The target is the probable inactive leucine-rich repeat receptor kinase XIAO, from Pentapetalae.

Target sequence: MFSGPISRGILALAQLKHLNVSFNQLTAIEVNNYFRSWSPLQVLDAQGNRLHGHLPVKLVNFERLAVINLAYNGLTGRIPMAYGLRLGRPWRILFLDDNFLSGRLPPQFNSSMVRIRGSLANNCLMCPINIPLCRGGQRLALGCISEIDGN

Starting minibinder, 74 residues: NKKRKREIKRMLTKIITQIVLLEMAIEDLKDKSSKKGASGMSSTTIEVIVKLKRAIEKLEKMYDELDEELDELD

Co-folded model of the target and the binder:
Amino acid sequence: MFSGPISRGILALAQLKHLNVSFNQLTAIEVNNYFRSWSPLQVLDAQGNRLHGHLPVKLVNFERLAVINLAYNGLTGRIPMAYGLRLGRPWRILFLDDNFLSGRLPPQFNSSMVRIRGSLANNCLMCPINIPLCRGGQRLALGCISEIDGN
Amino acid sequence: NKKRKREIKRMLTKIITQIVLLEMAIEDLKDKSSKKGASGMSSTTIEVIVKLKRAIEKLEKMYDELDEELDELD
Repeated sequence: MFSGPISRGILALAQLKHLNVSFNQLTAIEVNNYFRSWSPLQVLDAQGNRLHGHLPVKLVNFERLAVINLAYNGLTGRIPMAYGLRLGRPWRILFLDDNFLSGRLPPQFNSSMVRIRGSLANNCLMCPINIPLCRGGQRLALGCISEIDGN
Repeated sequence: NKKRKREIKRMLTKIITQIVLLEMAIEDLKDKSSKKGASGMSSTTIEVIVKLKRAIEKLEKMYDELDEELDELD
């Protein structure tokens, strides 16, 4: 449907509950510094795009956001520690699989008290298989080719 | 097979997202009824919840069938 970035104005729309832009050619998600605690956004699905760079920390500012799908992109860097505080509060689905995320997980991902669906598979994470979101494993070192150039 | 596997994984993701949205709708209906106190849920609200649960059951069956197909492509 779209190319280029998802503008912060779209994400701030007062009536937008569900944004599904999956399987397009989008390159970024712009979340401004003015978080909207009154935002009705519940679903952000941008899987299968050309997103690159780091996960946006400010997604945690959407107080009603429950479903996040950013799978099948080119995202890199660590999972922000702040994401751990949102698991189950109110995040119910987190798909980040099939990117190039790296590093350690926020400690809340290892809690048996958190009920969240989704996947972290096929990244470059330190993601023990006994953690439910880590099922499916991680890329082999060769599959993390961007690590050689900039990791 | 590789292209078909990717298509199935996309469909599975969409199905589980829809299931969660329906579960949230059911929870919202129950929360509104609970906040209205002792009068509880109307028969109309109960009927809507039953229909939503049946839709979830159908989606779960579709999920299982696609997941089996995915396993067979290995």

Every structure and every shift in binding here is a computed prediction, with no measurement behind it.

Trial 1 takes the starting design as the parent sequence, meaning the best design so far, and makes three mutations in its first helix: R to F at position 10, K to W at 14 and V to Q at 20. Predicted affinity for this trio is compromised. Neither version settles convincingly onto the target, so contacts cannot tell us why. We keep the starting design.

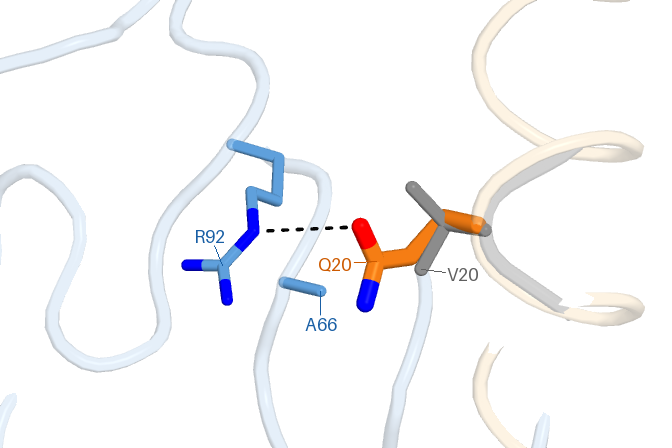
V to Q at position 20 near target A66 and R92, with the old binder laid onto the new pose; old side chains are gray, new ones orange and target residues blue. Each close-up shows one of several predicted models, with close polar atoms joined by dashes; the text follows the consensus of the predictions, so the two can differ.

Trial 2 changes D to E at position 31, also in the first helix. Against the parent sequence, this variant roughly ties on predicted affinity. Glutamate keeps the negative charge and reaches a little farther, but it finds no lasting partner on the target. We leave it behind.

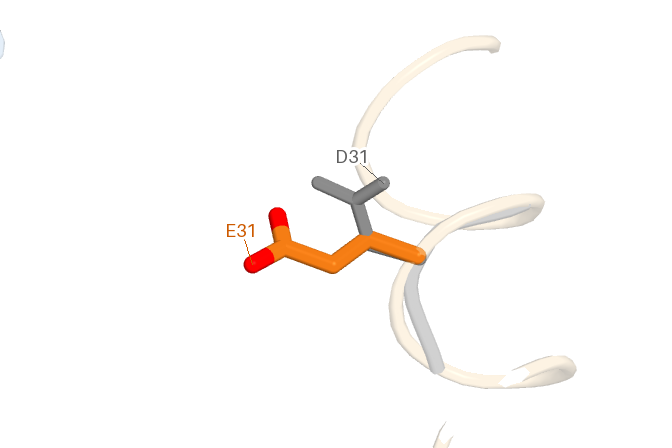
D to E at position 31, with the old binder laid onto the new pose and no target residue close enough to draw.

Trial 3 changes L to I at position 21, which likely makes the design a tighter binder than the parent sequence. Where the binder had no reliable placement, its I21 now rests against H18 and V43 on the target's strands. The two side chains are equal in size, but isoleucine branches closer to the backbone, so shape may be what matters. We carry I21 forward.

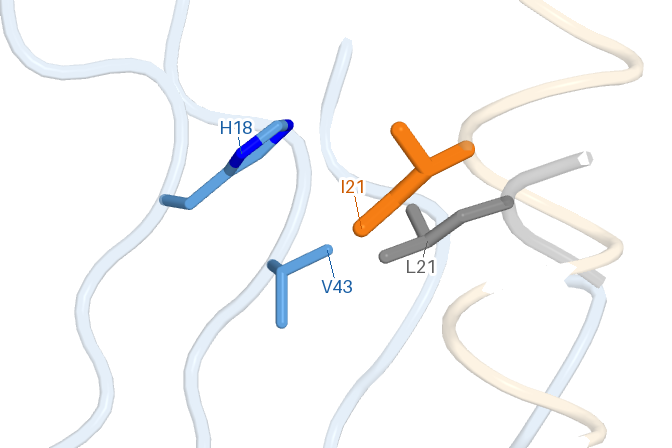
L to I at position 21, beside target H18 and V43.

Trial 4 combines R to Y at position 10, I to Q at 21 and D to N at 28. Were the binder to take these on, the expected result would be a large loss of binding. In the parent sequence, R10 lies against target F23, I21 against target H18 and V43, and D28 forms a salt bridge with target R64. With two charges removed and a hydrophobic contact made polar, the binder has no clear placement. We cannot single out one cause, and we keep none of the three.

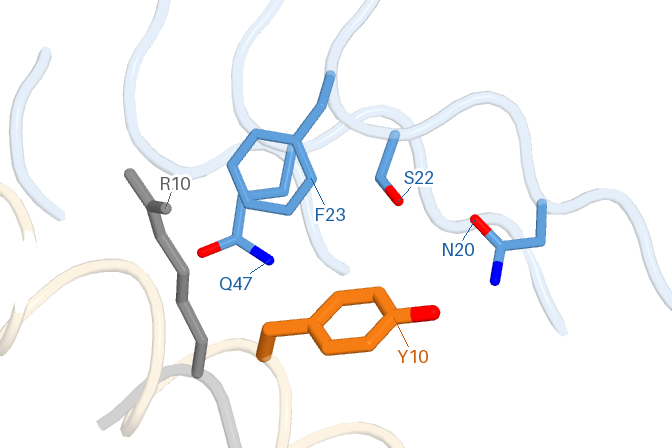
R to Y at position 10, near target N20, S22, F23 and Q47.

Trial 5 changes I to A at position 21. Under this mutation, the modelled interface becomes much weaker, and the binder's placement turns uncertain. Alanine is nonpolar too, but its methyl group is probably too small to fill the space against target H18 and V43. Isoleucine stays.

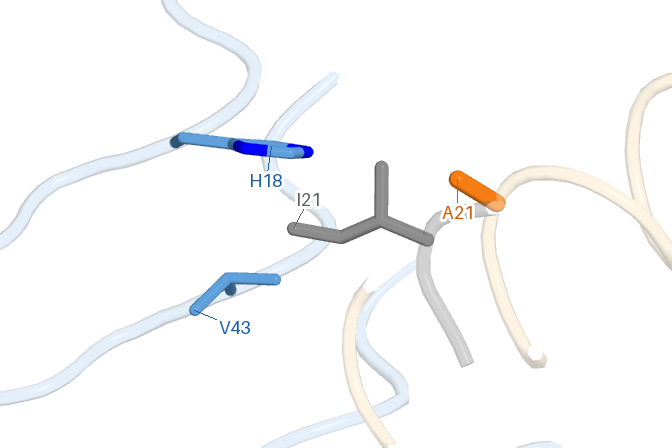
I to A at position 21, beside target H18 and V43.

Trial 6 changes M to N at position 24, one helical turn along. Once this mutation is made, the predicted interaction is severely undermined. The binder's methionine nestles against target Q42 and A66, whereas the asparagine variant has no dependable bound structure. A short, polar amide presumably cannot replace that long, flexible, nonpolar chain, and we retain M24.

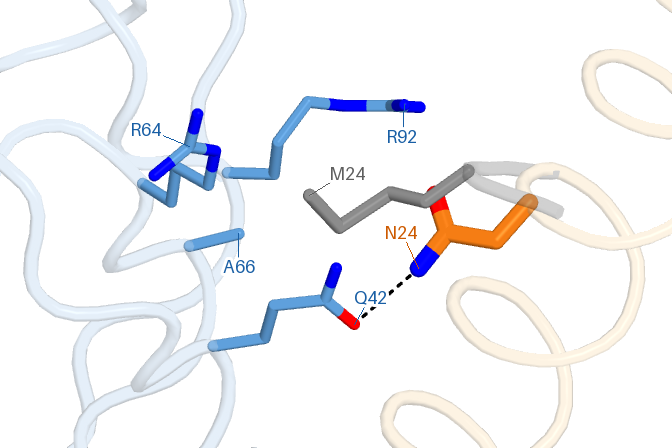
M to N at position 24, among target Q42, R64, A66 and R92.

Trial 7 changes I to L at position 16, midway along the first helix. Predicted affinity for this mutation is improved. Isoleucine already touches target I93 and F95, and leucine keeps both while adding target R117. Branching farther from the backbone may let it cover this hydrophobic patch and still reach the arginine. L16 joins the parent sequence.

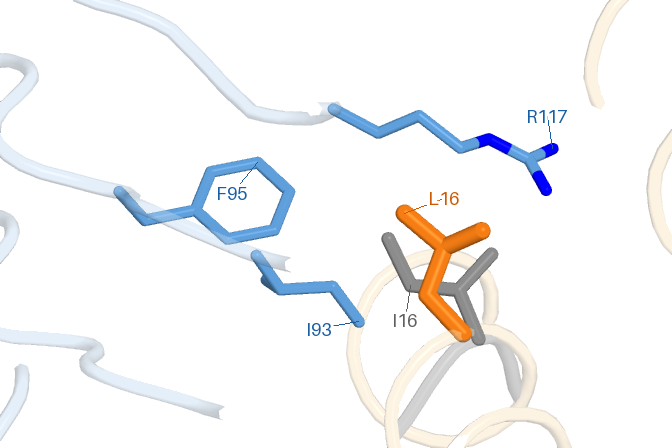
I to L at position 16, beside target I93, F95 and R117.

Trial 8 brings T to M at position 17, E to D at 23 and E to Q at 27. Against the parent sequence, the variant loses on computed affinity. Binder position 17 keeps target V67 but trades V43 for D45 and N69. Binder D23 preserves a salt bridge with target R92, while neutral Q27 gives up its own. Elsewhere, binder M24 loses target A66, and binder D28 loses target R64. Any of these shifts could contribute, and we drop the set.

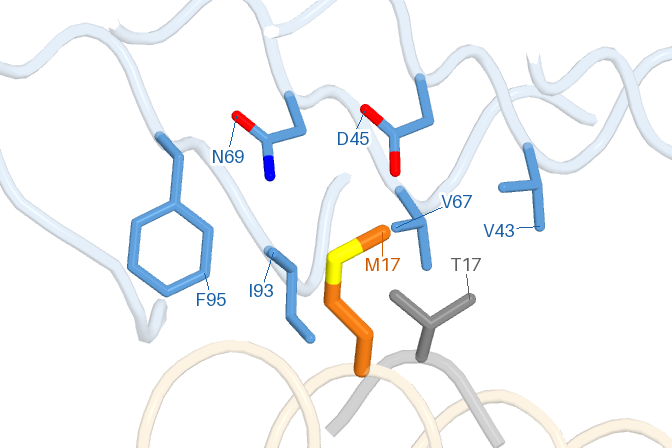
T to M at position 17, among target V43, D45, V67 and N69.

Trial 9 changes D to E at position 28, which likely makes the design a looser binder than the parent sequence. Aspartate pairs with target R64, while the longer glutamate instead forms a hydrogen bond to target Q42. Exchanging a salt bridge for that bond alone may be the cost. The parent sequence is unchanged.

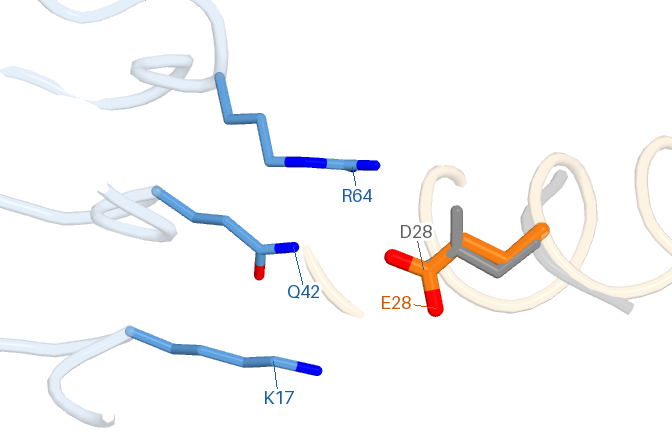
D to E at position 28, near target K17, Q42 and R64.

Trial 10 combines R to K at position 10, L to F at 16 and E to R at 23. Were the binder to adopt them, we would expect a steep loss of binding. The original residues meet target F23, the target patch around I93 and F95, and target R92, respectively, but the variant cannot be placed with confidence. Phenylalanine may crowd the patch, and the new arginine may repel R92, though neither effect is isolated. All three are discarded.

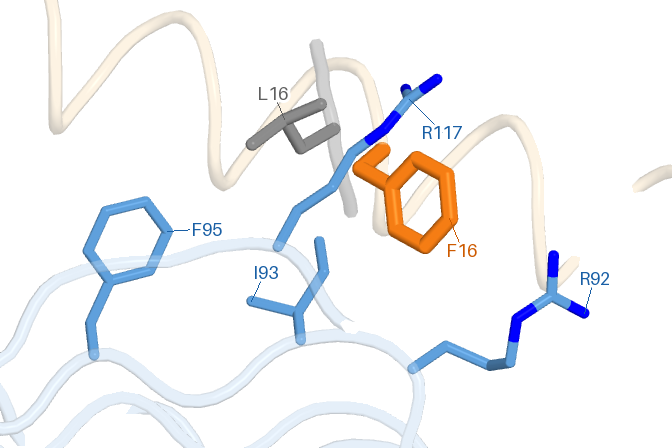
L to F at position 16, near target R92, I93, F95 and R117.

Trial 11 revisits M to N at position 24, now with L16 in the binder. Under this mutation, the predicted interface again becomes far weaker. The methionine that lay against target Q42 and A66 is gone, and no clear binding mode remains. Leucine at 16 apparently cannot compensate, so M24 stays.

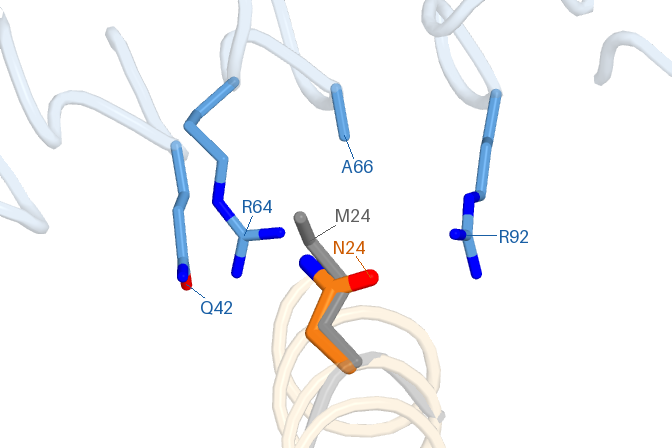
M to N at position 24 near target Q42, R64, A66 and R92, with the variant laid onto the earlier design's pose.

Trial 12 makes I to L at position 21, E to Y at 23 and, in the second helix, E to F at 60. Once these are made, the modelled interaction is badly undermined, and the binder's placement is unresolved. It gives up isoleucine against target H18 and V43, a salt bridge to target R92, and a glutamate that grazes target R117. Leucine at 21 is a suspect, given trial 3, but the other mutations may share the blame. We keep none.

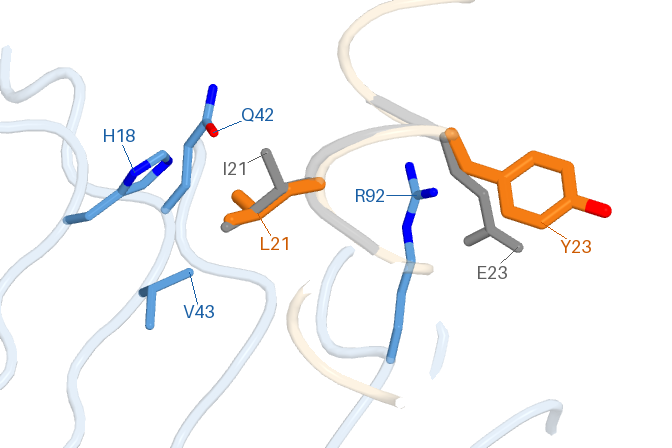
I to L at position 21 and E to Y at 23 near target H18, Q42, V43 and R92, with the variant laid onto the earlier design's pose.

Trial 13 combines K to L at position 9, T to S at 13 and D to E at 28. Predicted affinity for this set is improved. Binder L9 brushes target F95, D97 and S119, where lysine had no stable contact, and S13 stays against F95 as threonine did. Binder E28 again leaves target R64 for Q42, but now also forms a salt bridge with target K17, which may offset the cost seen in trial 9. Farther away, binder R6 gains target Y72, binder Y63 gains target R117, and binder D67 pairs with target R135. The credit belongs to the group, and all three enter the parent sequence.

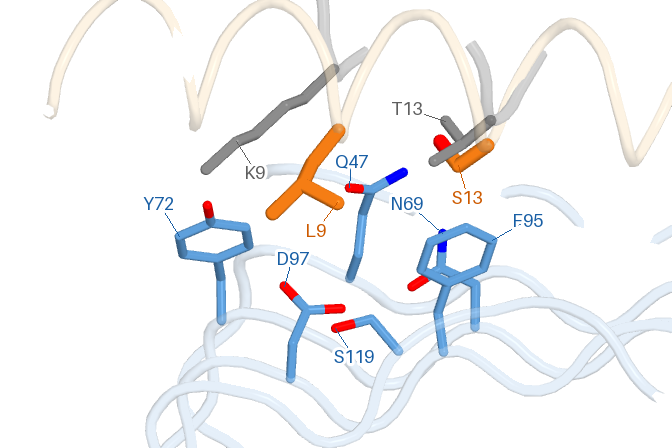
T to S at position 13 and K to L at 9, among target Q47, N69, Y72, F95, D97 and S119.

Trial 14 changes E to Q at position 27 on its own. Against the parent sequence, the variant about ties on predicted affinity. The salt bridge from this position to target R92 disappears, as does the hydrogen bond from binder E28 to target Q42. Perhaps binder E23 is partner enough for R92. We stay with E27.

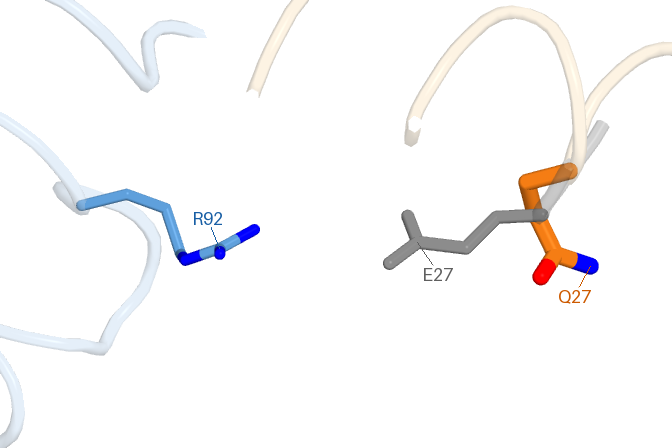
E to Q at position 27, beside target R92.

Trial 15 changes S to A at position 43, in the second helix, which likely leaves the binder neither tighter nor looser. Alanine generally suits a helix, but neither residue engages the target consistently. We keep serine.

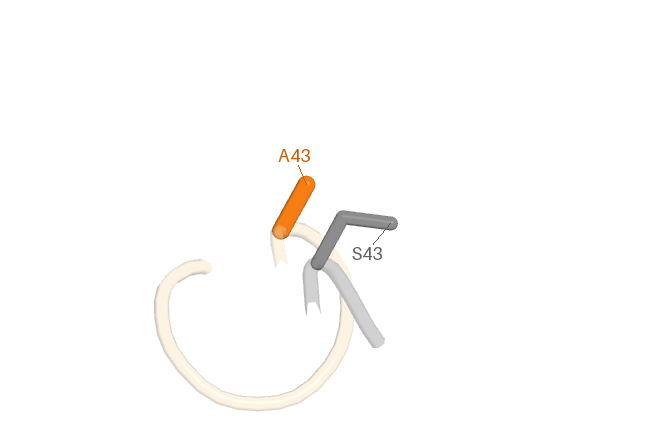
S to A at position 43, with no target residue close enough to draw.

Trial 16 changes I to E at position 19, in the first helix. Were the binder to take this on, the expected result would be essentially no change in binding. Isoleucine only skims target R117, while glutamate forms a salt bridge with it. However, binder Y63 loses its contact with that same arginine, so gain and loss may cancel. I19 remains.

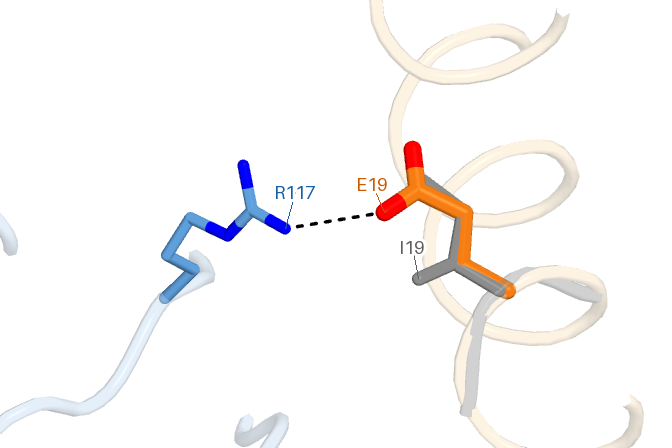
I to E at position 19, beside target R117.

Trial 17 changes L to Y at position 70, near the end of the second helix. Under this mutation, the computed interface becomes stronger. Leucine hardly reaches target R135, whereas tyrosine lies against both R135 and G136, and binder R6 gains a salt bridge with target D98. A broad aromatic ring plausibly suits this loop, with its arginine side chain and glycine backbone. We carry Y70 forward.

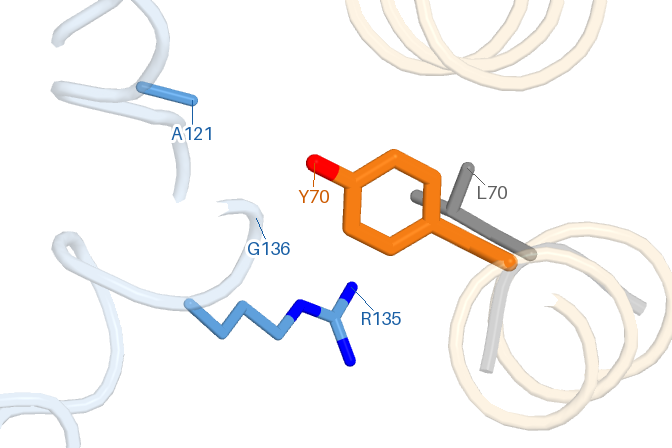
L to Y at position 70, near target A121, R135 and G136.

Trial 18 changes Y to D at position 70. Once this mutation is made, the predicted interaction is undermined. Despite its complementary charge, aspartate makes only glancing contact with target R135. Binder Y63 also loses target R117, although binder L9 gains packing against target F95. Together with the leucine result, this suggests that position 70 benefits from the ring's reach and surface. Tyrosine stays.

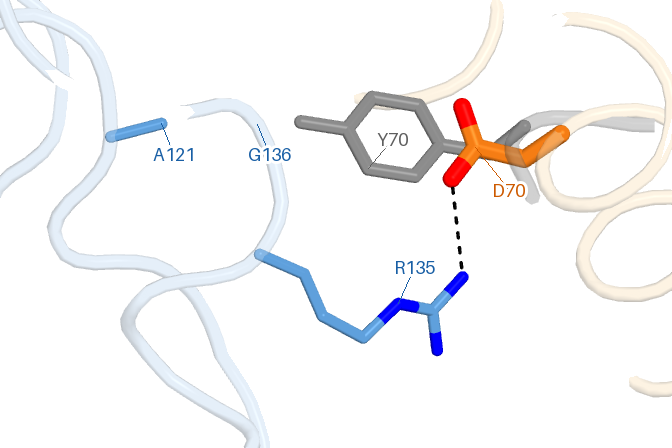
Y to D at position 70, near target A121, R135 and G136.

The best design overall is the one from trial 17, carrying L9, S13, L16, I21, E28 and Y70. It is predicted to bind far better than the starting design, and its interface is modelled with confidence.

Final sequence: NKKRKREILRMLSKILTQIVILEMAIEELKDKSSKKGASGMSSTTIEVIVKLKRAIEKLEKMYDELDEEYDELD

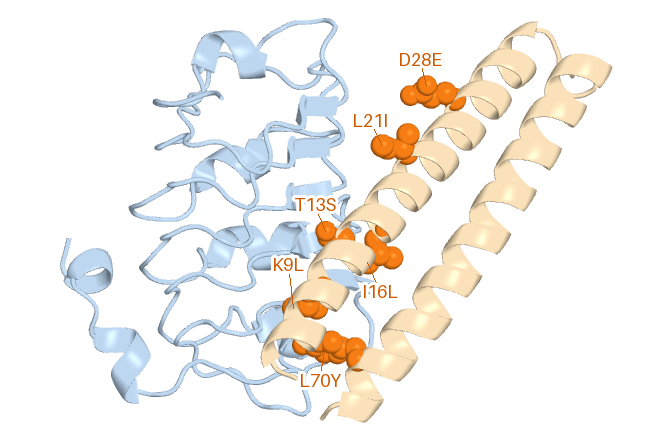
The whole final complex, with the target pale blue, the binder pale orange and the side chains that differ from the start as orange spheres.

So what does this target want? The predictions favor a nonpolar face on the binder's first helix, with leucine at 16 against target I93, F95 and R117, isoleucine at 21 against target H18 and V43, and methionine at 24 against target Q42 and A66. Shape appears to count, since leucine beats isoleucine at 16 and the reverse holds at 21. Binder L9, S13, T17 and V20 extend this face, though none is tested alone. On the second helix, the predictions favor tyrosine at 70 against target R135 and G136.

Around that core, the model pairs opposite charges: binder E23 and E27 with target R92, binder E28 with target K17, binder E60 with target R117, binder D67 and D71 with target R135, and binder R6 with target D98. These pairs need not all pay off. Removing the bridge at 27 or adding one at 19 changes little, and glutamate at 28 is favored only in company with L9 and S13.

The clearest things the predictions tell us to avoid are shrinking position 21, putting a short polar residue at 24, and swapping the ring at 70 for a small acid. Bulk at 16 and loss of the acid at 23 also deserve caution, though that evidence comes only from combined mutations.